Nanobody substitutions against a Phytoplasma ribonuclease P protein

The target is the protein component of ribonuclease P from Phytoplasma.

Target sequence: MKKKFIIKKDIDISNILKLKKSIGNPFFVLYYSKNKNQTHFKFALSIGKKYGKAYERNLIKRRLRMIIHEFHILIDFKISFVLVIKPKAKNLTFQQIKEDFFILLKKSNLII

Starting nanobody, numbered sequentially rather than by an antibody scheme: EVQLVESGGGLVQAGGSLRLSCVASGITISKRYMAWYRQPPGNERDWVATIYKGKTGSADSVKGRFTVSRDNAKNTLYLQMNSLEPEDTATYYCWDLQSNIWGQGTLVTVSS

A model of the two together, with the target as the first chain:
Amino acid sequence: MKKKFIIKKDIDISNILKLKKSIGNPFFVLYYSKNKNQTHFKFALSIGKKYGKAYERNLIKRRLRMIIHEFHILIDFKISFVLVIKPKAKNLTFQQIKEDFFILLKKSNLII
Amino acid sequence: EVQLVESGGGLVQAGGSLRLSCVASGITISKRYMAWYRQPPGNERDWVATIYKGKTGSADSVKGRFTVSRDNAKNTLYLQMNSLEPEDTATYYCWDLQSNIWGQGTLVTVSS
């Protein structure tokens, strides 16, 4: 996944979270906003230490970046989102993570 | 009941081309998110290419060589594979996201 799609500044992440436009389930919470001046979507992944050990947190983040790359054509280019990863997500297989993330995208009206 | 049936696999020399077909029944494939995956021998299933409405995307490893398309009149999804490499050897699967139905797969073997 190219670095241009990643939200780099903490203030930008914080601004998205403050908008309170979110949808969640037992595994993830998806926060999002629209920016008319964007030429491509942006995202950040957020995960706490309660999830597990560093290698476990890195594994789920790597898997989610692969999934976001796969689904990139579905995502409105004006969208910036933060995906919060909850501890229960550790029990999901790669395919289950993919299916659950797609459902979240669909429910949040981020799919074009 | 949804069925996806892949065909067009076979043995081909490196540098060659193949076109895979996935015929759908029980759904109308137009405007749906559908994808090709492949499973190399002894490995997990990997994403190859995706089509959604008028947009397509592909994995970096096949970008520029593989093209996904569909013929709505024939209710058929295609994968055109050019410049094949031995690393492309795998069973190729068609997938419909909405129904979460997979085809049976078609084996592609690329010899050096």
């Amino acid at each position: 996944m190219k670095k241009k799609f990643i939200i780099k500044k903490d203030i930008d992440i914080s601004n998205i979270l403050k908008l309170k436009k979110s949808i969640g389930n037992p595994f993830f919470v998806l926060y999002y906003s629209k920016n008319k001046n964007q030429t491509h979507f942006k995202f950040a992944l957020s995960i706490g230490k309660k999830y597990g050990k560093a290698y476990e947190r890195n594994l789920i983040k790597r898997r989610l970046r692969m999934i976001i790359h796969e689904f990139h054509i579905l995502i409105d280019f004006k969208i910036s989102f933060v995906l919060v990863i909850k501890p229960k997500a550790k029990n999901l297989t790669f395919q289950q993570i993919k299916e659950d993330f797609f459902i979240l995208l669909k429910k949040s009206n981020l799919i074009i | 009941e949804v069925q996806l049936v892949e065909s067009g696999g076979g043995l081909v020399q490196a540098g060659g081309s193949l076109r895979l077909s996935c015929v759908a029944s029980g759904i109308t494939i137009s405007k749906r998110y559908m994808a090709w995956y492949r499973q190399p021998p002894g490995n997990e299933r990997d994403w190859v290419a995706t089509i959604y409405k008028g947009k397509t995307g592909s994995a970096d490893s096949v970008k520029g060589r593989f093209t996904v398309s569909r013929d709505n009149a024939k209710n058929t999804l295609y994968l055109q594979m050019n410049s094949l490499e031995p690393e492309d050897t795998a069973t190729y699967y068609c997938w419909d996201l909405q129904s979460n139905i997979w085809g049976q797969g078609t084996l592609v073997t690329v010899s050096s």

All structures and binding changes here are computational predictions, not measurements.

The first mutant, Y33V/Y52W/L97S, is predicted to weaken binding relative to the starting design, which serves as the reference. In that design, binder Y33 in CDR1 lies against target F71 and L74 and hydrogen-bonds to the backbone of E70. Binder Y52 in CDR2 covers target L74, I111 and I112, and binder L97 in CDR3 meets target F102. The mutant cannot be placed reliably on the target. Valine and serine probably leave too much of this hydrophobic surface uncovered, though the three effects cannot be separated.

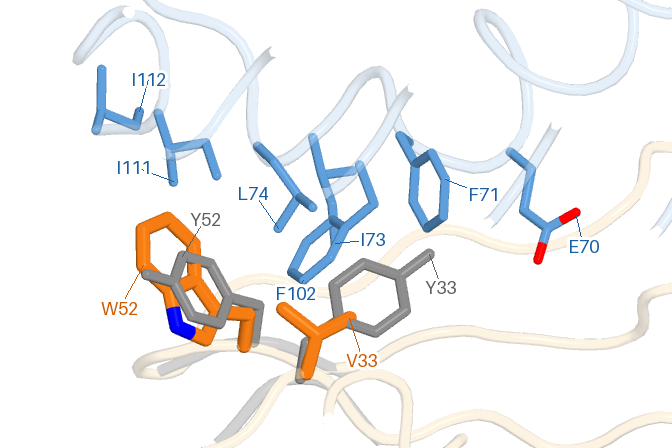
Y52W and Y33V, with old side chains in gray, new ones in orange, and target E70, F71, I73, L74, F102, I111 and I112 in blue. These views use one predicted model apiece and draw its polar contacts as dashes; a bond that most other predictions lack is treated as absent in the text.

K55R in CDR2 is predicted to be tolerated, with binding about the same. The lysine rests on target I73. Arginine keeps that contact, hydrogen-bonds to the backbone of the same residue and reaches target I112. The added contacts bring no clear benefit, so the reference stays as it is.

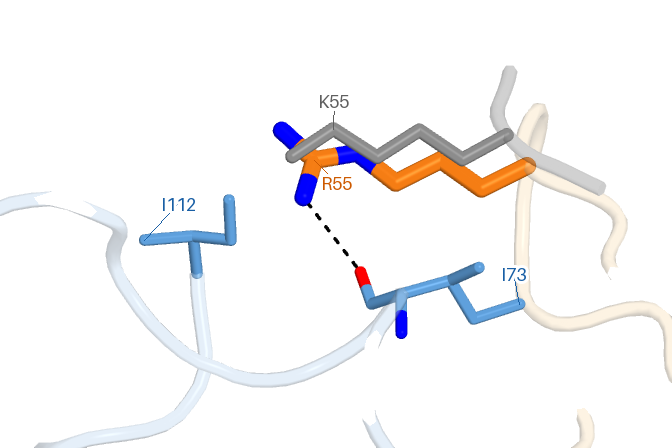
K55R beside target I73 and I112.

T28I/K55R/S58Y is predicted to leave binding essentially unchanged. Binder position 28 in CDR1 has no consistent contact as either threonine or isoleucine, and position 58 in CDR2 only grazes target H69, even as tyrosine. Binder R55 now just brushes target I73 and I112, suggesting that its hydrogen bond is not firmly held here.

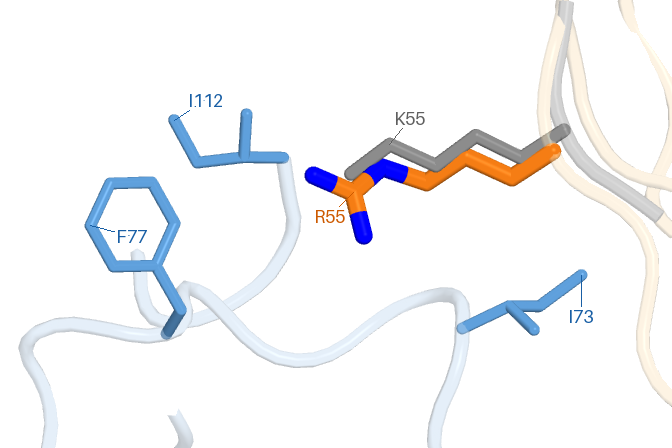
K55R with target I73, F77 and I112.

G57S is predicted to impair binding. This CDR2 glycine makes only marginal contact with target I73, and the serine mutant has no dependable bound structure. The contacts do not explain the loss, although the position may need glycine's small size or backbone freedom.

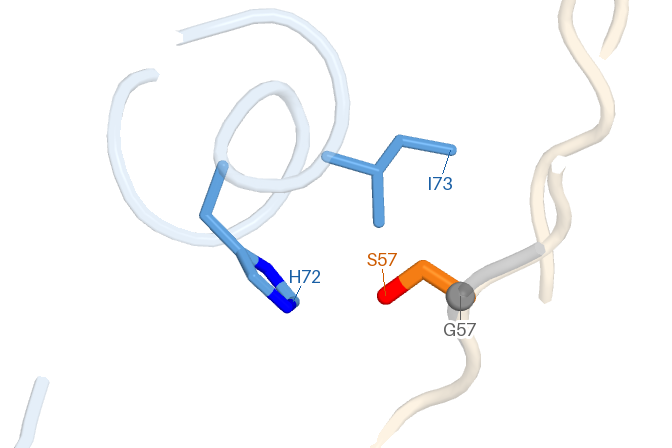
G57S near target H72 and I73.

On its own, L97Y is predicted to weaken binding. The leucine sits against target F102, whereas the mutant's position on the target is uncertain. An aromatic ring can be a good partner for phenylalanine, but the larger, more polar side chain seems poorly accommodated among the starting design's other residues.

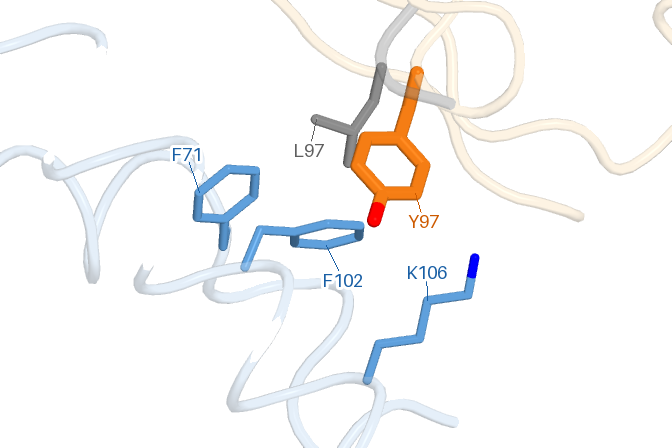
L97Y with target F71, F102 and K106.

Y33F/K55R/L97Y is predicted to strengthen binding greatly and becomes the reference. Without its hydroxyl, binder F33 gives up the hydrogen bond to the target E70 backbone, but extends its contacts from target F71 and L74 to I73 and F102. Binder T50 now bonds to that backbone instead. Binder Y97 hydrogen-bonds to target E70 and lies against E70, F71 and F102. Binder R55 again bonds to the target I73 backbone, and binder Y52 also gains contact with that isoleucine.

Since K55R alone is neutral and L97Y alone is unfavorable, the substitutions appear to depend on one another. Perhaps removing the hydroxyl at binder position 33 lets both rings settle around target F71 and F102, but no mutant tests Y33F by itself.

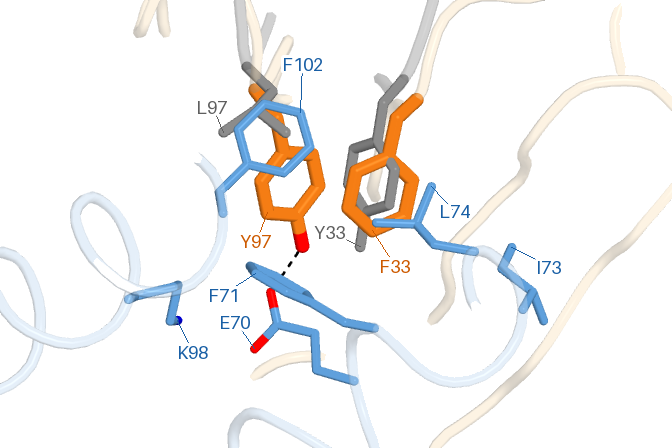
Y33F and L97Y among target E70, F71, I73, L74, K98 and F102.

Against this new reference, T56M/A59G/Y97D is predicted to be severely damaging. No credible complex emerges. In the reference, CDR2 residues T56 and A59 only skim target I73 and H69, respectively, while binder Y97 is closely engaged. Aspartate removes its ring and would put a negative charge near target E70, which makes it a likely culprit, though the other substitutions may contribute.

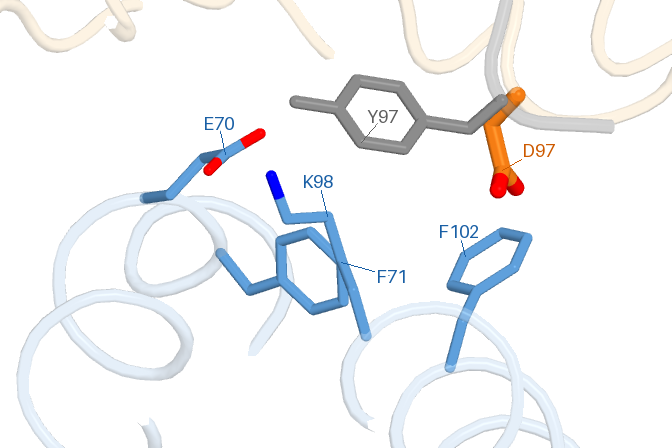
Y97D overlaid on the reference pose, with target E70, F71, K98 and F102.

With F33L/Y52W/N100R, predicted binding holds about level, and the reference is kept. Binder L33 retains target F71, L74 and F102 but loses I73, and binder W52 has the same partners as the tyrosine. CDR3 position 100 remains peripheral, with arginine only lightly touching target E99 and I103. New backbone hydrogen bonds link binder R55 to target I75 and binder S58 to target H69. Gains and losses may be cancelling out.

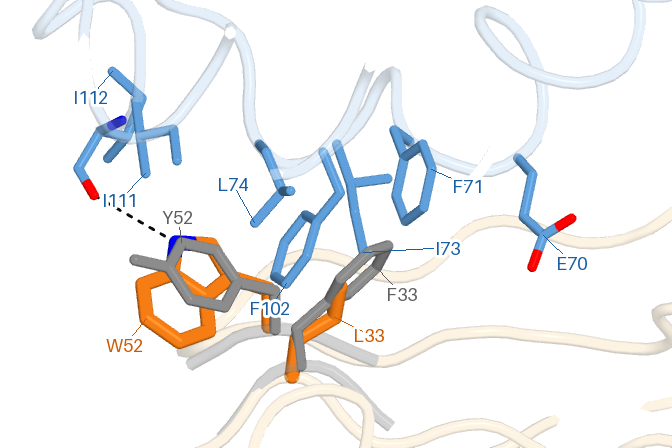
F33L and Y52W against target E70, F71, I73, L74, F102, I111 and I112.

Y52W/S58Y/Y97L is predicted to impair binding. Binder positions 52 and 58 keep their existing contacts. Leucine at 97 still meets target F71 and F102 but cannot hydrogen-bond to E70, and binder F33 loses its hold on target F102. A new hydrogen bond from binder N100 to target Q95 apparently does not compensate. The contacts point toward Y97L as the cause.

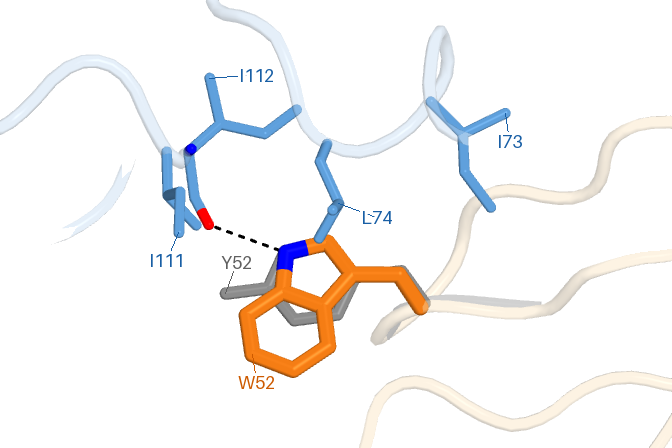
Y52W next to target I73, L74, I111 and I112.

The CDR2 mutant R55Y/G57T/A59L is predicted to weaken binding sharply, and its bound arrangement is unresolved. It removes the arginine that bonds to the target I73 backbone. It also adds bulk at binder position 57, beside target H72 and I73, and at 59, beside target H69. Either the lost bond or crowding could be responsible.

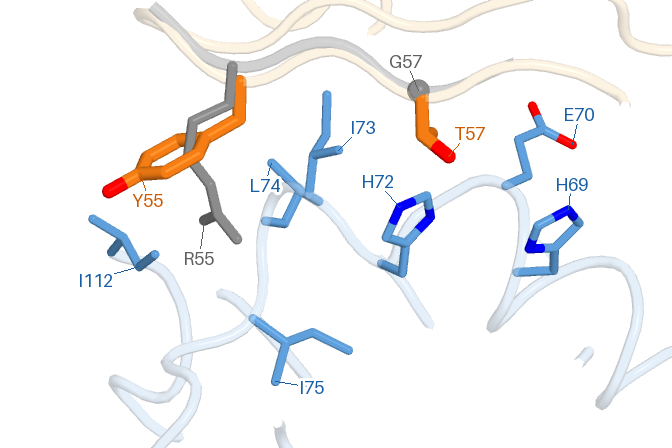
R55Y and G57T superimposed on the reference pose, near target H69, E70, H72, I73, L74, I75 and I112.

A59D alone is predicted to be highly damaging. The alanine has only a glancing contact with target H69, and the mutant gives no trustworthy structure of the complex, so contacts offer little explanation. A charged group may be hard to accommodate here, or it may disturb the nanobody's local conformation.

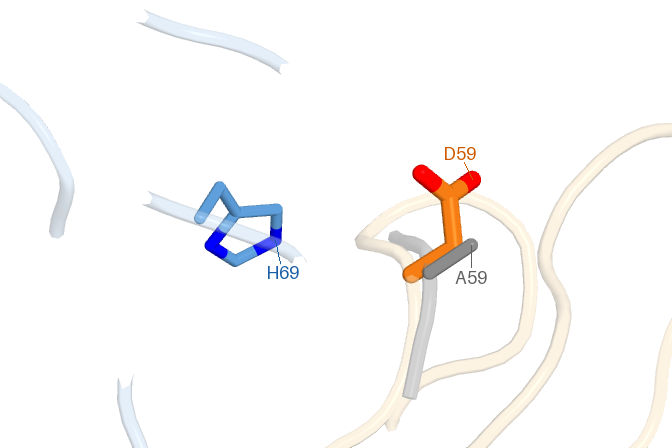
A59D beside target H69.

F33L/Y52E/G57K is predicted to impair binding severely, leaving no well-defined complex. Glutamate is a poor chemical match for target I73, L74 and I111, which binder Y52 covers, and lysine puts a long, charged chain where even serine is unfavorable. Because F33L appears in a tolerated mutant, the other two substitutions are the stronger suspects.

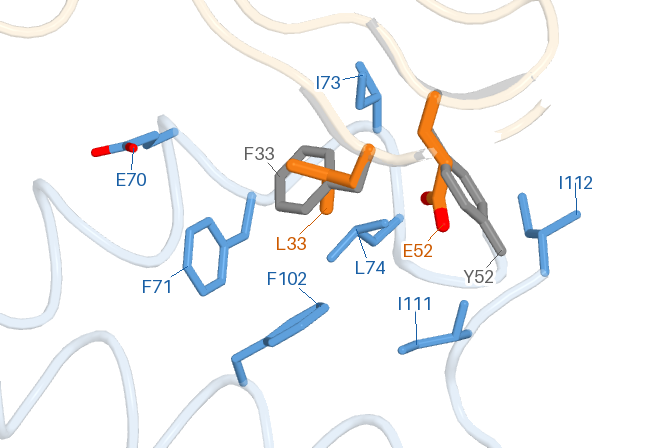
F33L and Y52E placed on the reference pose, with target E70, F71, I73, L74, F102, I111 and I112.

Y52W by itself is predicted to improve binding and is carried forward into the reference. Like tyrosine, tryptophan lies over target I73, L74 and I111 and hydrogen-bonds to the backbone of I112. With the partners unchanged, the gain plausibly comes from the larger ring covering the same hydrophobic patch more fully. Accompanying substitutions may have masked this benefit in earlier mutants.

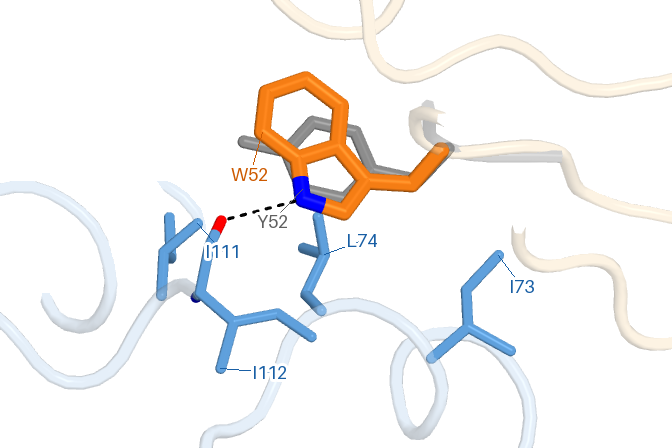
Y52W with target I73, L74, I111 and I112.

F33Y/Y97L/Q98F is predicted to weaken binding greatly, and the nanobody has no reliable placement. The mutant restores the starting residues at binder positions 33 and 97, undoing the ring pair around target F71 and F102 and removing the hydroxyl that bonds from position 97 to target E70. Binder Q98 in CDR3 only grazes target F102 and K106, and the effect of phenylalanine there is not isolated.

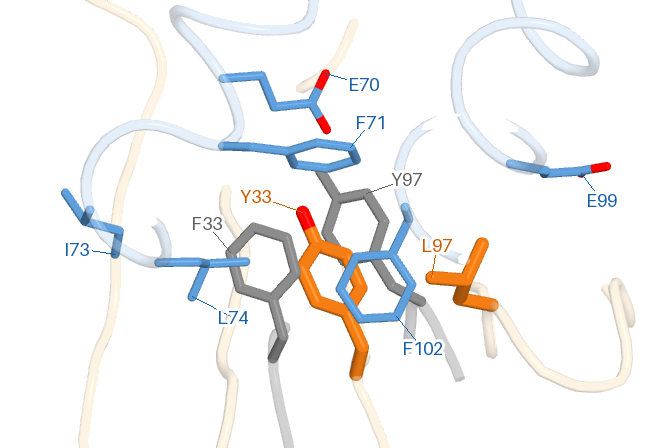
F33Y and Y97L near target E70, F71, I73, L74, E99 and F102.

For I51L/K53H/Y97F, the prediction is again strongly impaired binding. There is no convincing bound structure to inspect, but phenylalanine cannot reproduce the hydrogen bond from binder Y97 to target E70. Histidine may also fail to replace the bond from binder K53 in CDR2 to the target I112 backbone. Binder I51 has little contact beyond brushing target I73, so the polar losses seem the likelier explanation.

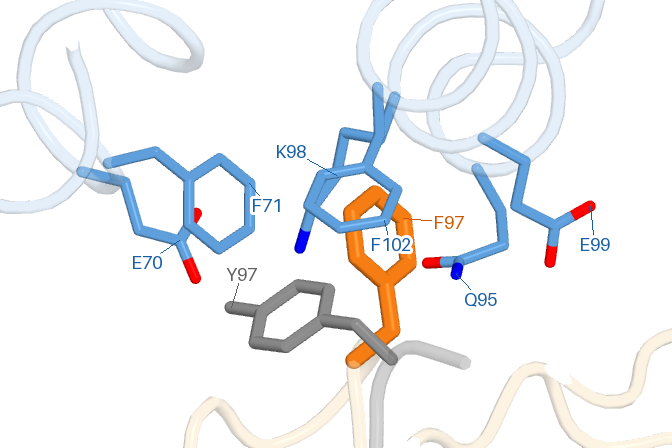
Y97F among target E70, F71, Q95, K98, E99 and F102.

F33W/S58R/Y97I is predicted to be very damaging. Despite its size, binder W33 contacts target F71 and L74 but no longer I73 or F102, suggesting a poorer fit. Binder I97 keeps target F71 and F102 but loses the bond to E70, and binder R58 stays marginal at target H69. New contacts from binder Q98 to target F102 and from binder N100 to target E99 do not rescue the mutant.

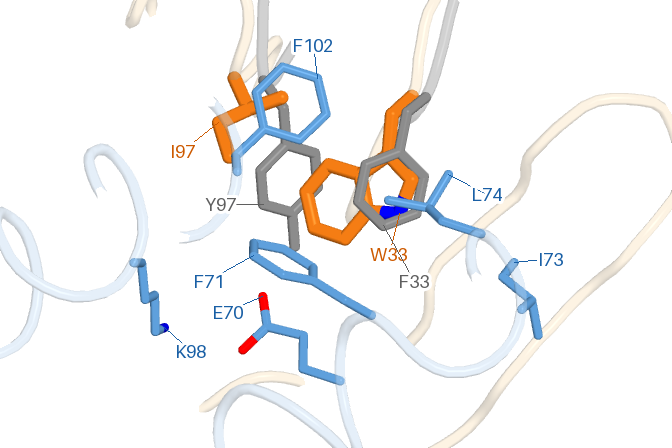
F33W and Y97I with target E70, F71, I73, L74, K98 and F102.

The single substitution Y97L is predicted to weaken binding by a large margin. Leucine still touches target F71 and F102, but the hydrogen bond to target E70 disappears, as does the contact between binder F33 and target F102. Binder N100 gains hydrogen bonds to target Q95 and E99 without making up the difference. The tyrosine thus seems both to provide a polar anchor and to help position binder F33.

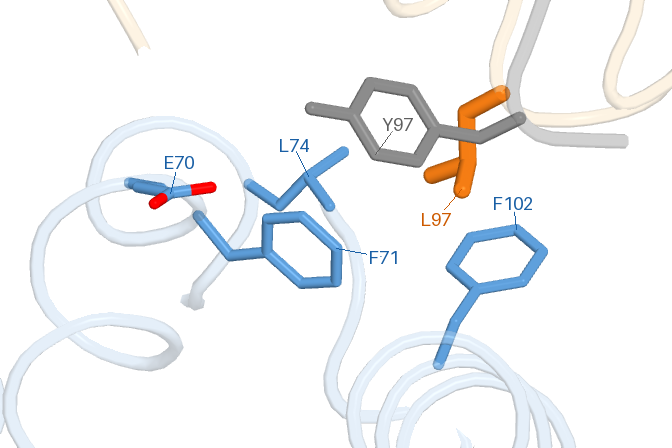
Y97L beside target E70, F71, L74 and F102.

The best design overall is Y33F/Y52W/K55R/L97Y, which has a confidently modelled interface and is predicted to bind far more strongly than the starting nanobody.

Final sequence: EVQLVESGGGLVQAGGSLRLSCVASGITISKRFMAWYRQPPGNERDWVATIWKGRTGSADSVKGRFTVSRDNAKNTLYLQMNSLEPEDTATYYCWDYQSNIWGQGTLVTVSS

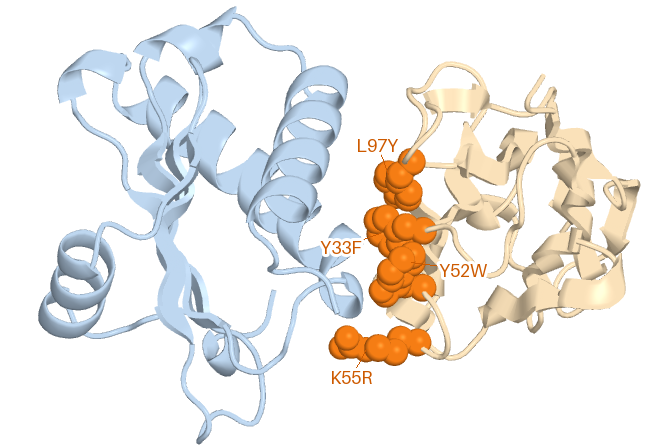
The whole final complex, with the target in pale blue, the binder in pale orange and the side chains that differ from the start as orange spheres.

For this target, the predictions favor aromatic coverage of the hydrophobic surface formed by helical residues F71, I73, L74 and F102 and the terminal I111 and I112. Binder positions 33, 52 and 97 provide most of it. Position 33 does best with phenylalanine, with leucine tolerated in one combination, and position 52 prefers tryptophan to tyrosine. Position 97 favors tyrosine, which offers both a ring and a hydrogen bond to target E70, but that preference appears only with F33 and R55 in place.

Hydrogen bonds surround this core in the favored design. Binder framework residue Y37 bonds to target E70 and K98, while binder W47 rests on target H69 and E70. Binder T50, K53 and R55 bond to the target backbone at E70, I112 and I73, respectively. These are sensible to retain, although their individual value is not established.

The predictions argue against small or acidic residues at the aromatic positions, a side chain in place of binder G57, and aspartate at binder position 59. Mutants with changes at binder positions 28, 58 and 100 show no net gain. Above all, the predictions favor treating binder positions 33 and 97 as a pair, since the same tyrosine at 97 hurts in one setting and helps greatly in another.